# Refining a nanobody against an EthD domain

A helical leucine, ringed by nanobody side chains, stood out in the binding site on an EthD domain-containing protein from a Myxococcales bacterium. All structures and binding changes here came from a model judging predicted interfaces; none was measured.

Target sequence: MTRLAEIDRLVLWVGSASEANSAGEGSTIASFPRDSALGGSLLTYGTSSGVPRALLESLRLPEQPTLLAVWVPPPEIEPSGLVEAFEAHFQAGLGERNAVTHFIASYAHTGRLATTNTSESLAGLMVALTDCSNPSDVDAFQDWYDEVHAPEALAPGIYATARRFLRTSPATPGSGIRAAEFLALYESKQPGAEAFAEIFSAEHRPPSPLHPSCRVRAVWAFDRL

Starting nanobody: QVKLEESGGGLVQAGGSLRLSCAASGRTFSIFANGWFRQTPGKERELVAAIDWSEAETHYADSVKGRFTISRDNAKSTVYLQMNSLKPEDTAVYYCAAALLYEEKLYWGPGTQVTVSS

Modelled complex:
């Protein structure tokens, strides 16, 4: 079983089940190609069942992604070809009638944070996308993330693992659901929405303020499929 | 239980500014999104502004866009509505709302009166 806490690089695909395909996320995930010709591992996630999508619609907030895939490529594939390899084998097989792609980005492990390996099944995923708004702050931002923020998020034991990544594919211009400079993946034994609710409770929330240059672009709760 | 409480309302001259605050109290802060609504007598509540839990996504009603700003302070469990260039048409009771994980309905505060005089 591939563990996100141990990987050095990945391709992140973020999308939603197509509205033309009313069968939903399960049908779209079943359509992902399971071709192992490239090797590596493909991990798939769906929106956590505790997320109140109807309420978000009532607030006229933008659609949230409903599907996420993490491809852990084999070490033989060149870093510059990761997104193209994913597109050629995985995204192209989906077709536009199964899912809407919001973005694809490649990421490489960054930072000094270590979490212990576990043999436990990890049902939940929290995805955090952040930018550092001031380029001259990047070293301090990274130190804060590794030495303060992520350790505080892990301290309550709600998330078993955390791993941080820096985007290696080009930035996508525009607004909406898009890749950020930094990616953090937190895995939990509990489903994504339950873990999220606990970590943001007054009892367990990270006590330190965010670094002044931290711009949170997304925080999503997902369940392993 | 989540309890929402608005503050910062009052009387202001046209063209002025006010900042509304909505403090959440209790144990539950699994807020997935927040909103500000307003209501005048005889009308239904209308959405004024909303923000999601990541602060990355916002919505504004056309009538307030460019004048009002919603923001969150997650450390204080507080949502703000900065209201600039106020008009008499903005006179209403303003309500804050919260969408929580596993909930089918918004949680509401008791409301705060904003009155903009000519």
């Amino acid at each position: 079983m591939t563990r996100l806490a141990e990987i050095d690089r990945l391709v992140l695909w973020v999308g939603s089940a197509s509205e033309a395909n009313s069968a939903g996320e399960g049908s779209t995930i079943a359509s992902f190609p399971r071709d192992s010709a490239l090797g590596g591992s493909l991990l798939t996630y769906g929106t956590s069942s505790g997320v109140p999508r109807a309420l978000l619609e009532s607030l006229r907030l933008p659609e949230q992604p409903t599907l996420l895939a993490v491809w852990v490529p084999p070490p033989e594939i060149e870093p510059s070809g990761l997104v193209e390899a994913f597109e050629a084998h995985f995204q192209a097989g989906l077709g536009e009638r199964n899912a809407v792609t919001h973005f694809i980005a490649s990421y490489a492990h960054t930072g000094r944070l270590a979490t212990t390996n576990t043999s436990e099944s990890l049902a939940g995923l929290m995805v955090a996308l952040t930018d550092c708004s001031n380029p001259s702050d990047v070293d301090a931002f990274q130190d804060w993330y590794d030495e303060v923020h992520a350790p505080e998020a892990l301290a309550p034991g709600i998330y078993a693992t955390a791993r941080r990544f820096l985007r290696t594919s080009p930035a996508t211009p525009g607004s909406g659901i898009r890749a950020a400079e930094f990616l953090a993946l937190y895995e939990s034994k509990q489903p994504g929405a339950e873990a999220f609710a606990e970590i943001f409770s007054a009892e367990h929330r990270p006590p330190s303020p965010l670094h002044p240059s931290c711009r949170v672009r997304a925080v999503w709760a997902f369940d392993r499929l | 239980q989540v309890k929402l409480e608005e503050s910062g309302g009052g009387l202001v001259q046209a063209g002025g500014s006010l900042r509304l605050s909505c403090a959440a109290s209790g144990r539950t802060f699994s807020i997935f999104a927040n909103g500000w609504f307003r209501q005048t007598p005889g009308k239904e509540r209308e959405l004024v502004a909303a923000i999601d839990w990541s602060e990355a996504e916002t919505h504004y009603a056309d009538s307030v866009k460019g004048r009002f700003t919603i923001s969150r302070d997650n450390a204080k469990s507080t949502v703000y509505l900065q209201m600039n260039s106020l008009k008499p048409e903005d006179t209403a009771v303003y309500y804050c709302a919260a969408a929580l994980l596993y909930e089918e309905k918004l949680y509401w505060g008791p409301g705060t009166q904003v009155t903009v005089s000519s």

Residues are numbered sequentially along each chain, without an antibody scheme. Each round mutated the template, the best nanobody so far.

## Round 1: p.Ser54Glu

In the nanobody's CDR2 loop, Ser54 grazed the target strand from Val216 to Val219. The mutant ranked worse. Glutamate rested on target Val216, but binder Ala56 lost target Arg217, perhaps nudged by the longer side chain.

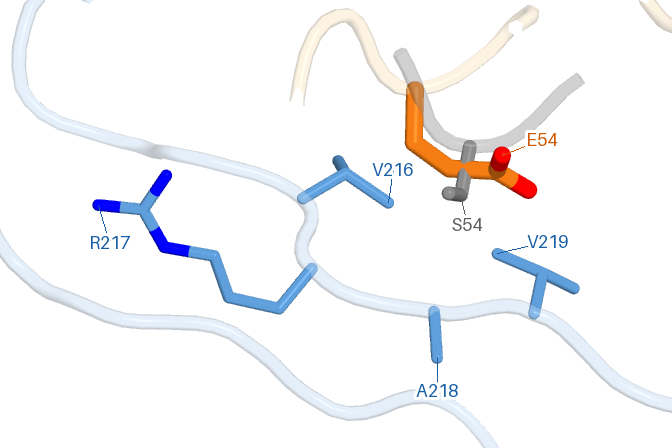
p.Ser54Glu beside target Val216 to Val219, with the old side chain gray, the new one orange and target residues blue. Here and below, any dashes link polar atoms that lie close in one sampled model; the text counts only contacts that most of the models share.

## Round 2: p.Glu57Phe

Glu57, also in CDR2, lay against target Pro62. Phenylalanine was predicted to bind better and entered the template. It kept Pro62 and added Val216, Arg217 and Ala218, although binder Ala56 lost Arg217. A nonpolar ring probably covered this strand better than a carboxylate could.

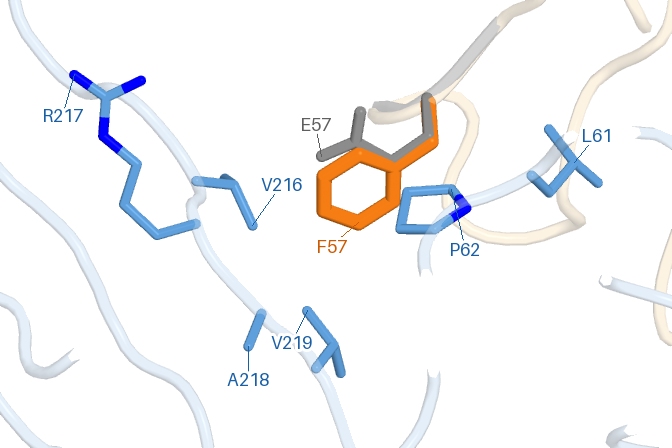
p.Glu57Phe near target Pro62 and Val216 to Val219, with the old binder overlaid on the new pose.

## Round 3: p.Trp53Met and p.Phe57Trp

CDR2's Trp53 touched target Phe196 and Phe200, while Phe57 bridged Pro62 and the strand. The pair was inferior by the score. In a shifted pose, Met53 met target Val216 and Val219, and Trp57 kept Pro62 but traded the strand for Ser175, Gly176 and Ile177. That trade may have hurt, though neither mutation was isolated here.

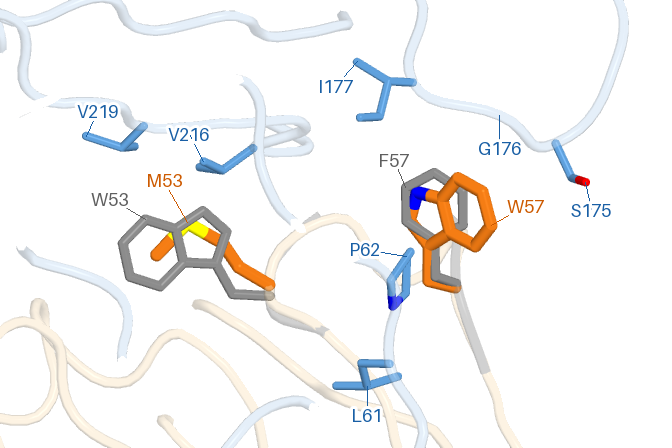
p.Trp53Met and p.Phe57Trp near target Pro62, Ile177 and Val216, with the old binder overlaid on the new pose.

## Round 4: p.Phe57Val

The template's Phe57 spanned target Pro62 and Val216 to Ala218. With valine, the model judged binding less likely. Only Pro62 stayed in contact, suggesting that this position needed reach as well as hydrophobicity.

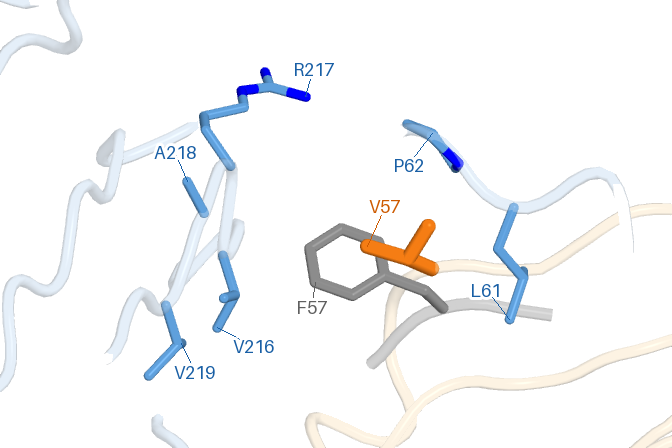
p.Phe57Val beside target Pro62 and Val216 to Val219.

## Round 5: p.Tyr102Trp and p.Glu103Asp

In CDR3, Tyr102 lay against target Gly50, Ala193 and Glu194, while Glu103 brushed Pro52 and Leu55. This design ranked worse. Trp102 kept a backbone hydrogen bond to Gly50 and reached Ala197, but lost tyrosine's hydrogen bond to Glu194. That loss was a plausible cause, though the still peripheral Asp103 may have contributed.

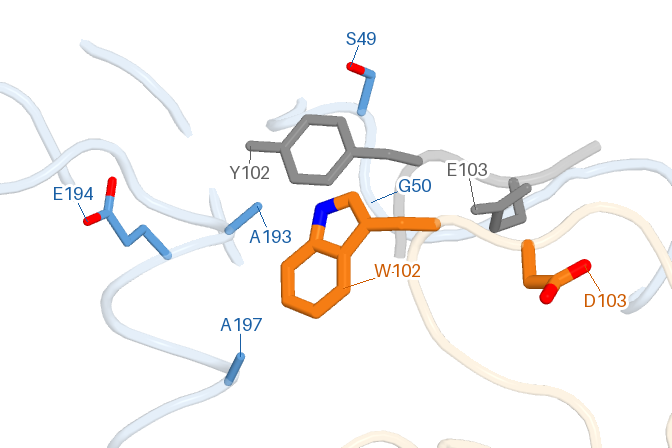
p.Tyr102Trp and p.Glu103Asp with target Gly50, Ala193, Glu194 and Ala197.

## Round 6: p.Ala56Tyr

The small Ala56 of CDR2 touched target Val216. Tyrosine proved superior by the score and was carried forward. It reached target Phe200, Leu210 and Val219 as well, apparently filling a hydrophobic recess. Binder Glu55 also settled against target Arg205, while binder Trp53 lost Phe200.

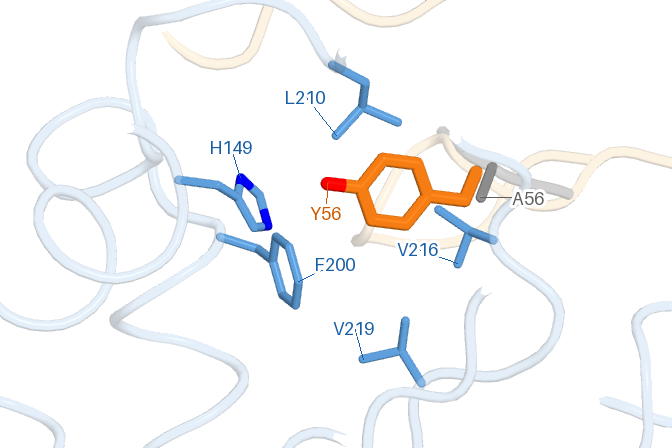
p.Ala56Tyr among target His149, Phe200, Leu210, Val216 and Val219.

## Round 7: p.Phe57Asp

Phe57 now rested on target Pro62, Arg217 and Ala218. The aspartate variant was predicted to bind worse. It held only Pro62, and binder Ser54 lost its backbone hydrogen bond to target Arg205. With no salt bridge to Arg217 appearing, charge seemed a poor substitute for the ring's surface.

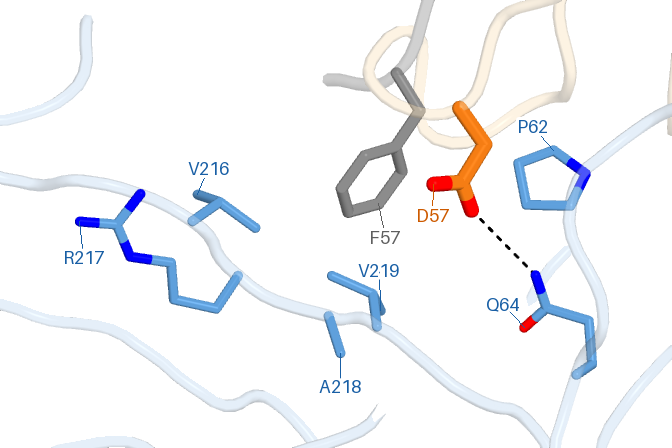
p.Phe57Asp near target Pro62, Arg217 and Ala218.

## Round 8: p.Trp53Met

Trp53 sat against Phe196 and Ala197 on a target helix. Methionine ranked about the same, so the template stayed. The pose moved, placing Met53 on target Val216, Ala218 and Val219, and binder Ser54 switched its backbone hydrogen bond from Arg205 to Arg217. Gains and losses may have cancelled.

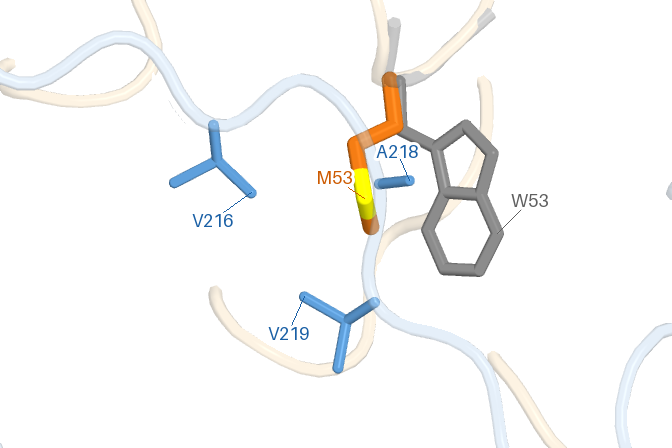
p.Trp53Met by target Val216, Ala218 and Val219, with the old binder overlaid on the new pose.

## Round 9: p.Gly35Trp

Gly35 of CDR1 lay just within reach of target Leu59, the ringed leucine. Tryptophan ranked far worse, and the model could not place the nanobody reliably. With binder Phe37, Leu47 and Ala50 already around Leu59, there was probably no room for a bulky ring.

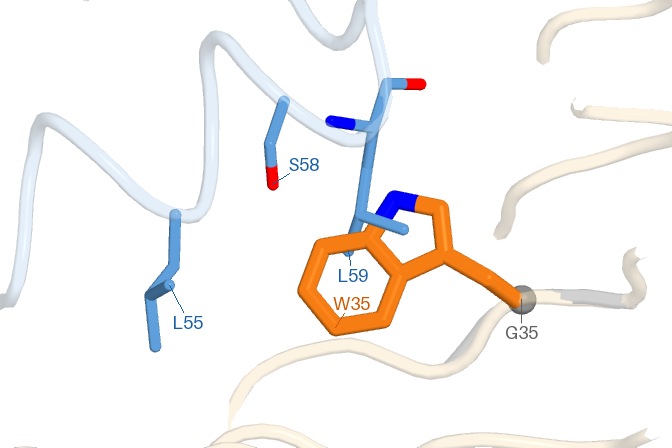
p.Gly35Trp near target Leu55, Ser58 and Leu59, with the variant overlaid on the template's pose.

## Round 10: p.Leu101Phe and p.Glu104Met

CDR3's Leu101 contacted target Val51 and Ala193, and Glu104 skimmed Leu55. Together the mutations made binding less likely, by the model. Phe101 met target Val51 and Phe196, Met104 met Pro52, and the pose shifted. Binder Trp53 lost Phe196 and Ala197, so the new contacts may have displaced better ones; which mutation was responsible remained unclear.

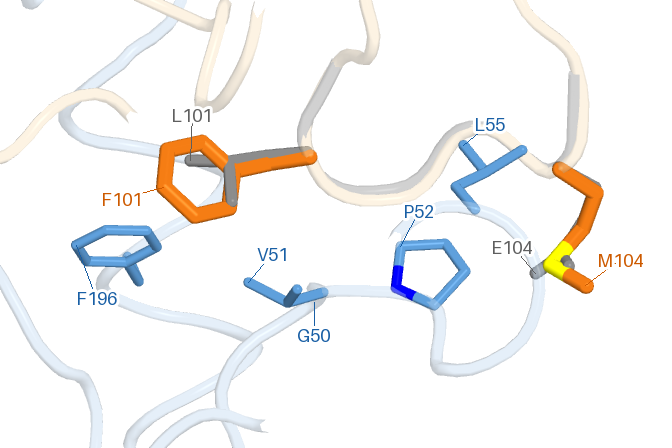
p.Leu101Phe and p.Glu104Met near target Val51, Pro52 and Phe196, with the old binder overlaid on the new pose.

## Round 11: p.Phe32Asp

In CDR1, Phe32 nestled against target Pro52 and Leu56. Predicted binding was far worse with aspartate. It touched Val51 instead, and binder Asn74 and Tyr102 lost hydrogen bonds to the target. Putting a charge on this oily patch likely cost both packing and hydration.

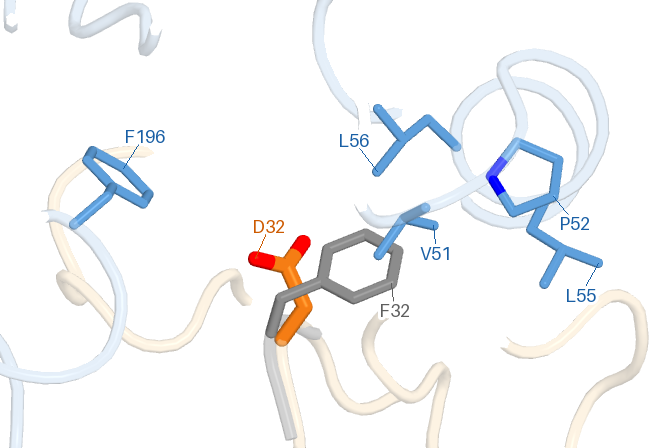
p.Phe32Asp among target Val51, Pro52, Leu56 and Phe196.

## Round 12: p.Trp53Met and p.Glu55Gln

Trp53 leaned on target Phe196 and Ala197, while Glu55 formed a salt bridge with Arg205. The combination ranked better and became the template. Met53 kept both helix contacts and added Phe200, binder Phe32 gained Phe196, and Gln55 only grazed Arg205. Since methionine alone had merely tied, glutamine may have helped it stay on the helix, but glutamine was never tested alone.

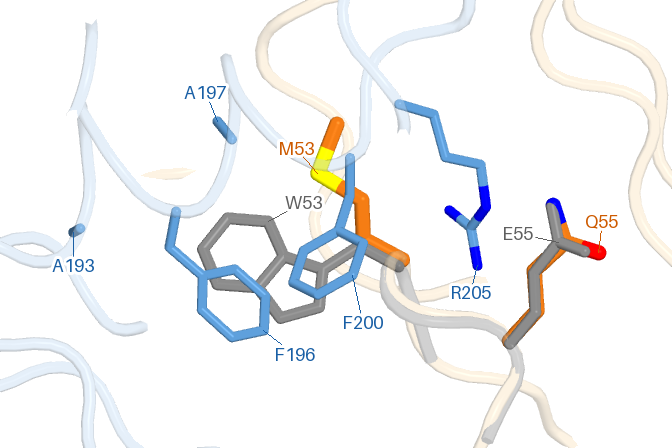
p.Trp53Met and p.Glu55Gln beside target Phe196, Ala197, Phe200 and Arg205.

## Round 13: p.Gln55Tyr and p.Lys105Met

Gln55 made glancing contact with target Arg205, as did CDR3's Lys105 with Leu55. By the score, the double mutant was inferior. Tyr55 lay against Arg205, Met105 remained marginal, and binder Phe32 lost target Phe196. That loss may have mattered, but could not be assigned to either mutation.

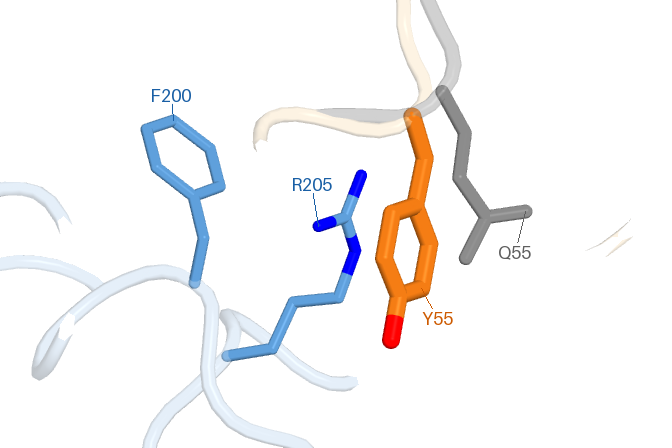
p.Gln55Tyr near target Phe200 and Arg205.

## Round 14: p.Phe57Tyr

Phe57 covered target Pro62 and Arg217 to Val219. Tyrosine was predicted to bind worse. It kept Pro62 and hydrogen-bonded to the Val219 backbone, but no longer packed along the strand. Accommodating the hydroxyl probably pushed the ring away.

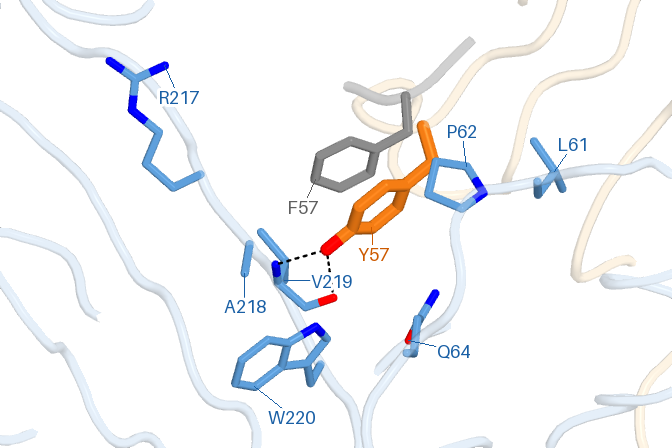
p.Phe57Tyr beside target Pro62 and Arg217 to Trp220.

## What this target wants

The best design came from round 12, carrying p.Trp53Met, p.Glu55Gln, p.Ala56Tyr and p.Glu57Phe, all in CDR2. It ranked far better than the start, with a confidently predicted interface.

Final nanobody: QVKLEESGGGLVQAGGSLRLSCAASGRTFSIFANGWFRQTPGKERELVAAIDMSQYFTHYADSVKGRFTISRDNAKSTVYLQMNSLKPEDTAVYYCAAALLYEEKLYWGPGTQVTVSS

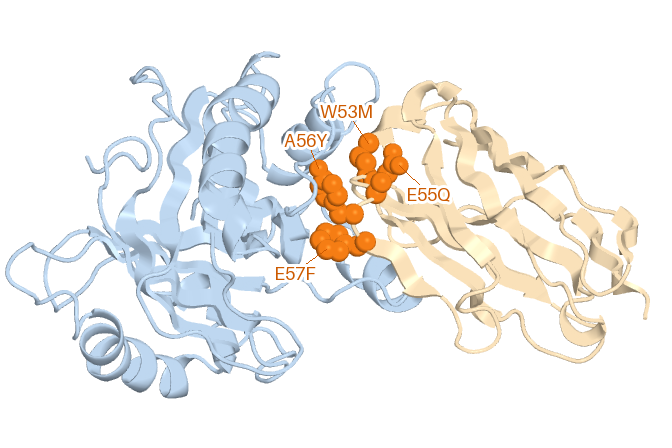
The final complex, with the target pale blue, the binder pale orange and mutated side chains as orange spheres.

The predictions favored aromatic rings at binder positions 56 and 57: tyrosine among target Phe200, Leu210, Val216 and Val219, and phenylalanine between Pro62 and the strand. Methionine at 53, facing the Phe196 helix, was favored when paired with glutamine at 55. These built on inherited contacts: binder Phe32 on the nonpolar patch around target Pro52, binder Phe37, Leu47 and Ala50 around target Leu59, and binder Tyr102 hydrogen-bonded to target Gly50 and Glu194.

The model most strongly disfavored aspartate at binder position 32 and tryptophan's bulk at 35. It also argued against glutamate at 54 and against small, acidic or hydroxyl-bearing replacements for Phe57.